Mutating a minibinder against a CheW-like domain-containing protein

The target is a CheW-like domain-containing protein from a Gammaproteobacteria bacterium.

Target sequence: MNNQSENWLNPEDALSRFATPQLDAFDNDTSLHTEETQLYGFSIGHIGFLIAQNTFSEIVKNVSIYPVPNTKNWMRGLINLRGNLVPVYDLSLLLGYSKEKTRDTNLLILGKDSISVGILINRLPKHCNIAEWDIISDIPEHLSSLEAYVIKAYSSDEKIWLELNHSEYFKSIKEQIAL

Starting minibinder: NSIKDMSEEEVMKILAFAEELLSMLYEHGIIDDEEYSELQQKIQEIEENPGDEEMRKIFPELYQELFKLFMKMQAKQ

All structures and binding outcomes described here are computed predictions, not measurements.

1. The E20Q, Q64K, F70S variant shows reduced predicted binding. The binder's F70 rests against target L78 and L85, whereas the small, polar serine only grazes L85. Q20 loses the glutamate's hydrogen bond to target N80, while K64 keeps the bond to the target's N70 backbone. Lost hydrophobic packing is a plausible cause.

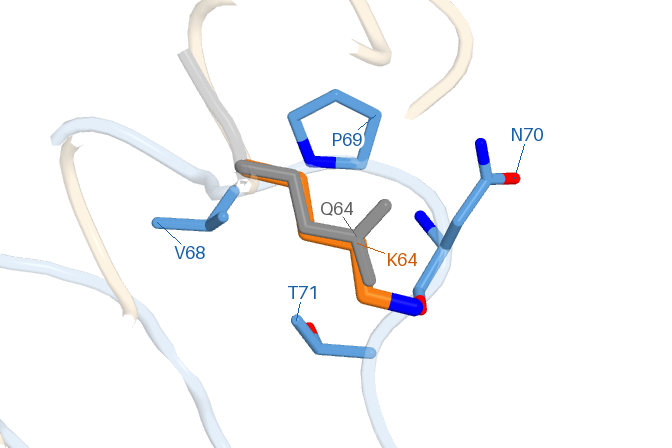
Q64K beside target V68, P69, N70 and T71, with the old side chain gray, the new one orange and target residues blue. Throughout, dashed lines are the polar contacts of just the one model drawn; only those that persist from model to model count as bonds in the text.

2. If Q64R and F67N are applied to the starting design, binding is predicted to fall sharply. The binder's F67 ordinarily fills a largely hydrophobic pocket formed by target V68, T71, M75, L78 and I177. Asparagine seems too small and polar to replace it, but the candidate yields no reliable complex to confirm this.

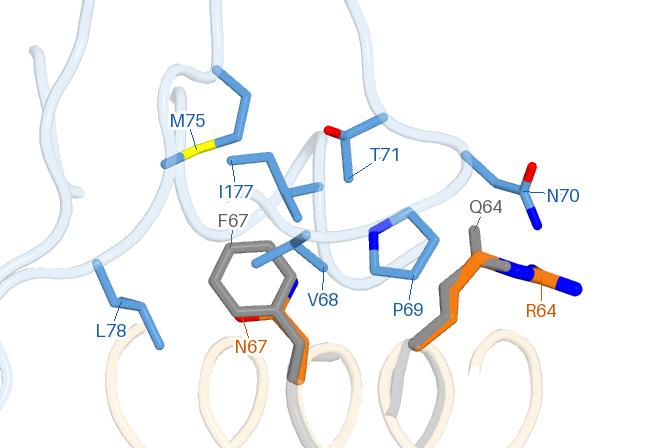
F67N and Q64R, overlaid on the earlier pose, near target V68, N70, M75, L78 and I177.

3. Together, I3V, Y63D and Q74D are strongly unfavorable for modelled binding. Originally, binder I3 and Y63 lie against target P69, and Q74 hydrogen-bonds to target K174 and the S114 backbone. The candidate's placement is uncertain, but short, charged aspartates probably supply neither tyrosine's surface nor glutamine's reach.

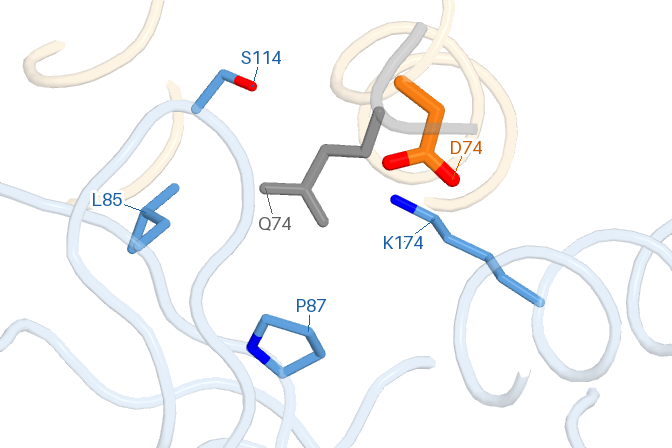
Q74D with target L85, P87, S114 and K174.

4. With K68G and Q74G in place, the binder is predicted to fall far short of the starting design. Glycine removes Q74's hydrogen-bonding group and the K68 side chain, which meets target A178 and the L179 backbone. It may also loosen the binder's third helix, although no dependable bound structure emerges.

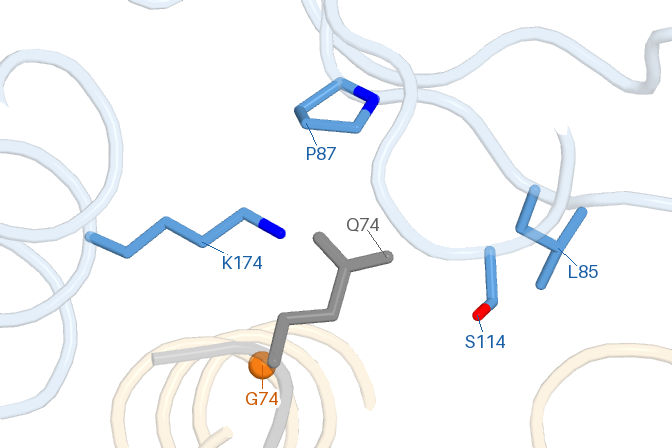
Q74G near target L85, P87, S114 and K174.

5. With N1Y, F67Y and A75Y, the target is expected to be engaged far more weakly than before. In the starting design, binder N1 contacts target P69 and T71, F67 occupies the pocket, and A75 meets target E175. Larger side chains could crowd any of these sites, but the complex is too uncertain to say which.

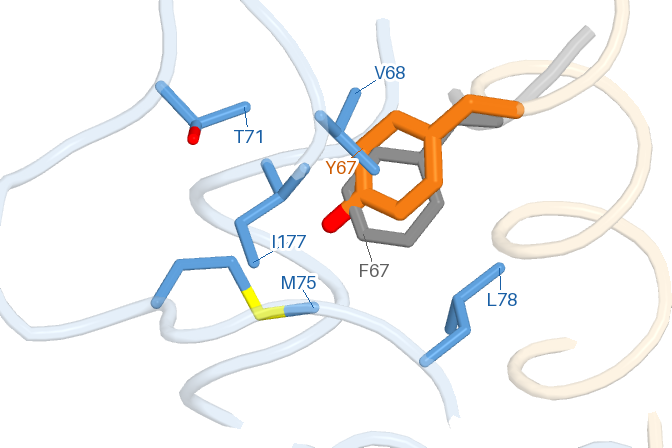
F67Y among target V68, T71, M75, L78 and I177.

6. The M24Q, F67Q variant shows greatly reduced computed binding. Binder Q24 still touches target L85, but Q67 retains only V68 of the target pocket. The binder's M71 picks up target M75, while its E20 loses the bond to target N80. Exchanging a buried ring for a polar amide is the likeliest cost.

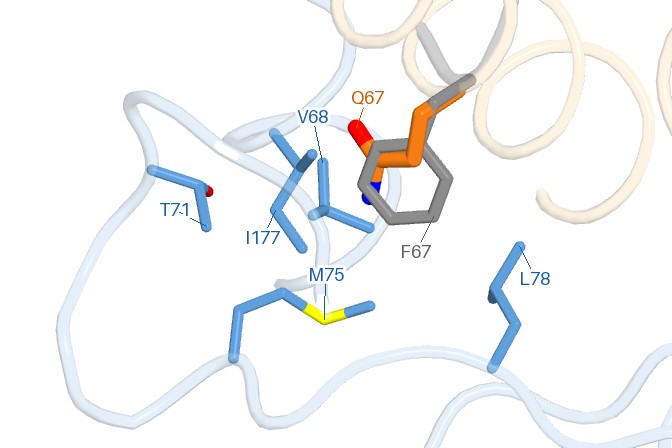
F67Q with target V68, T71, M75, L78 and I177.

7. If I3E, F67Y and K68I are introduced, predicted binding goes down. Binder E3 lets go of target P69, and Y67 stays in the pocket but loses target T71. The binder's I68 leans on target I177 instead of A178, and its hydrocarbon side chain cannot hydrogen-bond to the L179 backbone. Any of these changes may contribute.

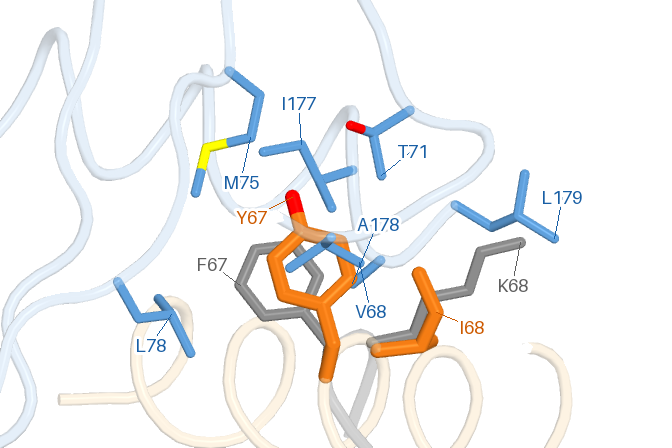
F67Y and K68I near target T71, M75, I177, A178 and L179.

8. The pair E20R and F67Y is unfavorable for modelled binding. Binder R20 lies against target N80 and L85 without the former hydrogen bond, and Y67 loses target T71 and L78. The binder's K68 also gives up its bond to target L179. The repeated losses with Y67 suggest that the pocket accommodates an added hydroxyl poorly.

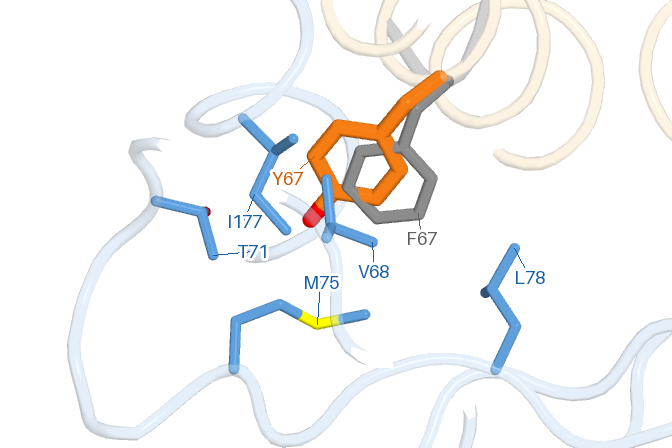
F67Y beside target V68, T71, M75, L78 and I177.

9. With I14T and E20Q in place, the binder is predicted to outbind the starting design. Binder Q20 keeps the hydrogen bond to target N80, unlike in candidate 1, and adds packing against L85. Position 14 remains marginal, brushing target Y66 instead of P67. Binder A75 gains target K174 as K68 loses its packing with target A178. The neutral amide may suit the edge of a hydrophobic patch, though its effect is not isolated. Both mutations are kept.

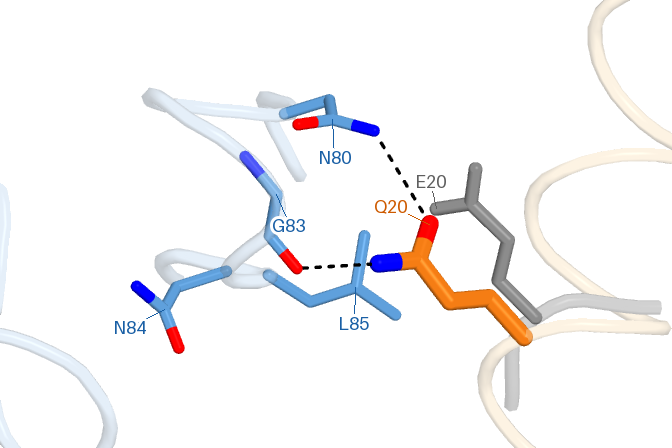
E20Q with target N80, G83, N84 and L85.

10. With Q64K and M71Y, modelled engagement of the target is far poorer than for the best design so far. The binder's flexible M71 fits among target P87, K174 and I177, where a rigid ring may not. No trustworthy complex shows this, or whether K64 still reaches target N70.

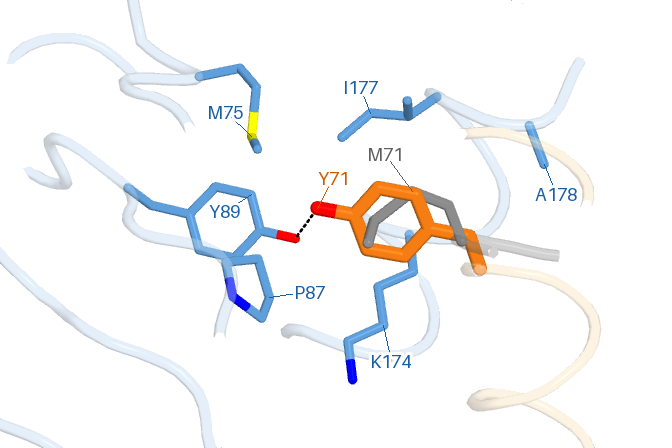
M71Y among target M75, P87, Y89, K174 and I177.

11. The K68G, F70L variant shows weaker predicted binding. Binder K68 has little contact left to lose, and L70 reaches target L78 as well as L85. The binder gains hydrogen bonds from Q74 and Q77, while its A75 leaves target E175. These contacts do not readily explain the decline; glycine may destabilize the helix.

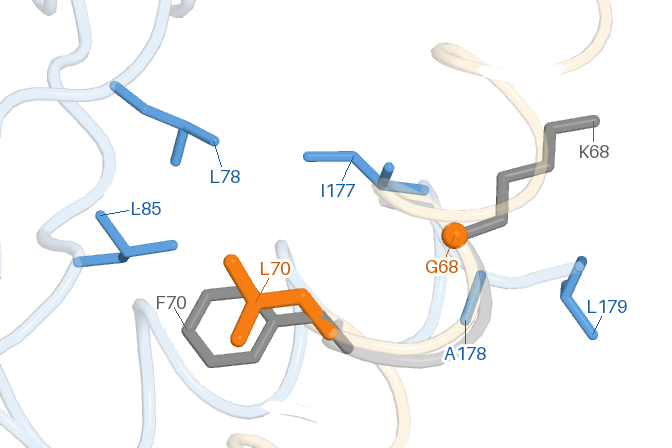
F70L and K68G near target L78, L85, I177, A178 and L179.

12. If M24I, F67L and Q74Y are applied, binding is expected to drop steeply. Binder I24 keeps target L85, but L67 reaches only target V68 and P69, and Y74 loses the bond to the target's S114 backbone. The binder shifts, and its F17, P60 and Y63 each shed contact. Leucine may be too small to hold the original seating.

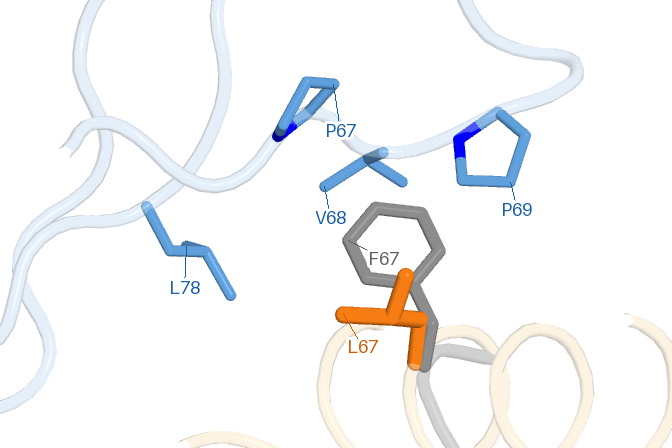
F67L, with the old binder overlaid on the new pose, beside target P67, V68, P69 and L78.

13. Combining F70W with A75K is unfavorable for computed binding. Binder W70 extends from target L85 to L78 and P87, while K75 keeps target E175 but loses K174. Broader contact evidently guarantees no gain: tryptophan may fit awkwardly, or the new lysine may be repelled by target K174.

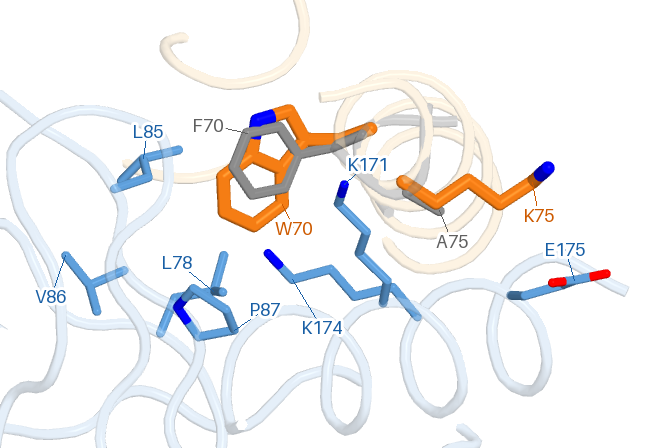
F70W and A75K with target L78, L85, P87, K174 and E175.

14. With Q20I and Q74T in place, the binder is predicted to trail the best design so far by a wide margin. Binder I20 retains target L85 but cannot hydrogen-bond to N80, and the shorter T74 scarcely reaches target S114 and K174. The lost hydrogen bonds probably account for much of the decline.

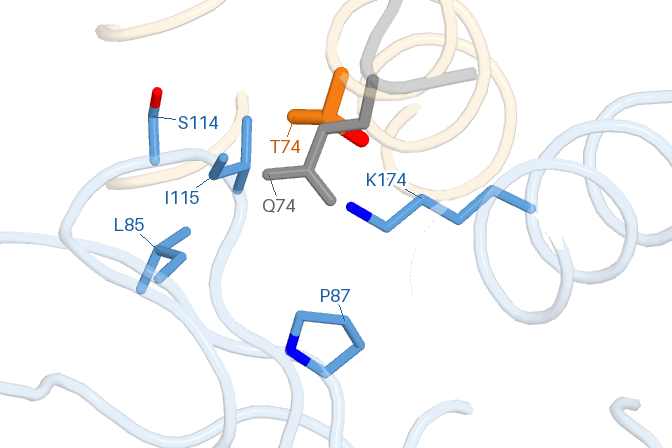
Q74T near target L85, P87, S114, I115 and K174.

15. With L21M and Q64T, the target is predicted to be engaged better than by the best design so far. Binder M21 preserves the packing against target L78 and L85, while T64 bonds to the target backbone at P69 instead of N70. Binder K68 regains target A178, but Q20 loses its bond to target N80, and M24 and A75 lose some packing. Threonine may suit this target loop, though the mixed changes leave the cause open. Both mutations are carried forward.

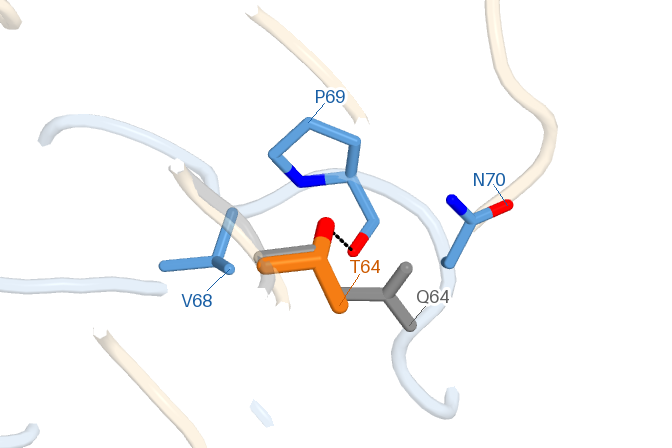
Q64T beside target V68, P69 and N70.

16. The S2F, E10A, M24L variant shows improved predicted binding. None of the replaced residues touches the target consistently. Now binder F2 rests on target P69, and A10 meets target Y66 as T14 leaves it, while L24 makes no lasting contact. New nonpolar packing against these target rings plausibly explains the gain. All three mutations are retained.

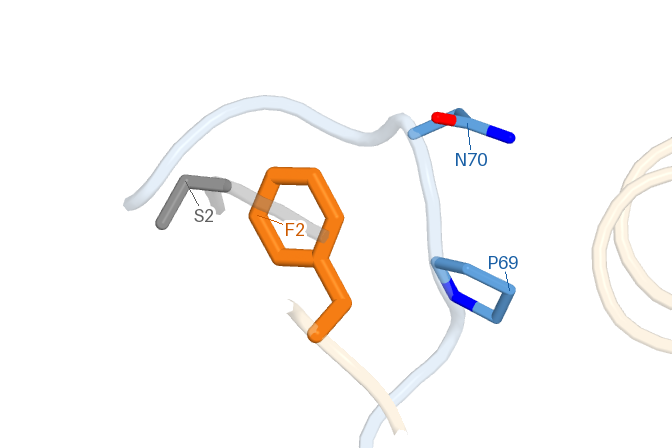
S2F, with the old binder overlaid on the new pose, near target P69 and N70.

17. If D33K and M55L are added, predicted binding stays about level. Neither position makes persistent contact with the target before or after, which may explain the indifference. A bond from the binder's Q77 backbone to target K171 disappears without evident cost. The mutations are not kept.

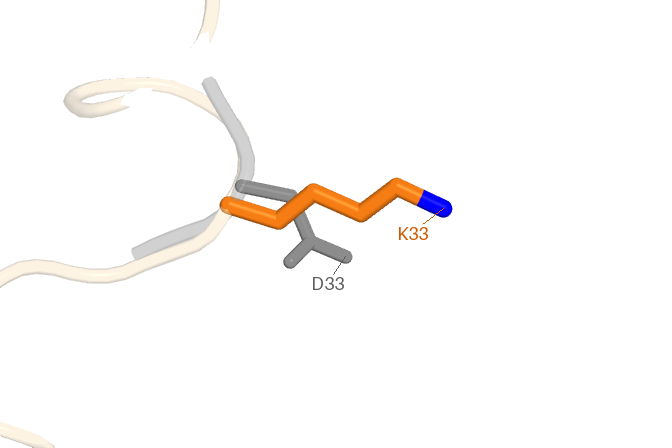
D33K, with no target residue near enough to draw.

The best design overall is candidate 16, which carries S2F, E10A, I14T, E20Q, L21M, M24L and Q64T. Its interface is modelled with confidence, and its predicted binding is far better than that of the starting design.

Final sequence: NFIKDMSEEAVMKTLAFAEQMLSLLYEHGIIDDEEYSELQQKIQEIEENPGDEEMRKIFPELYTELFKLFMKMQAKQ

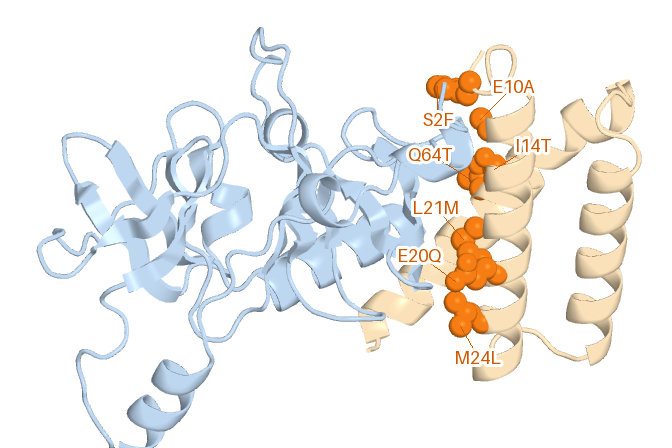
The final complex, with the target pale blue, the binder pale orange and side chains that differ from the start as orange spheres.

The predictions favor a hydrophobic center bordered by neutral hydrogen-bonding groups, although every candidate combines mutations, so preferences at single positions are inferences. The binder's third helix supplies much of that center: phenylalanine at 67 for the target pocket around M75, L78 and I177, phenylalanine at 70 for target L85, methionine at 71 beside target P87, and tyrosine at 63 for target V68 and P69. From the first helix, binder F17 and M21 add cover over target L78.

At the border, the predictions favor glutamine at binder position 74, long enough to reach target S114 and K174, and threonine at 64, which in the final design bonds to target P69 and N70. Binder Q20 ends up bonded to the target's G83 backbone, and nonpolar residues at binder positions 2 and 10 meet target P69 and Y66. The changes to avoid are polar, smaller or hydroxyl-bearing replacements for binder F67, resized side chains at 70 and 71, replacements for Q74 that forfeit its hydrogen bonds, and glycine in the third helix.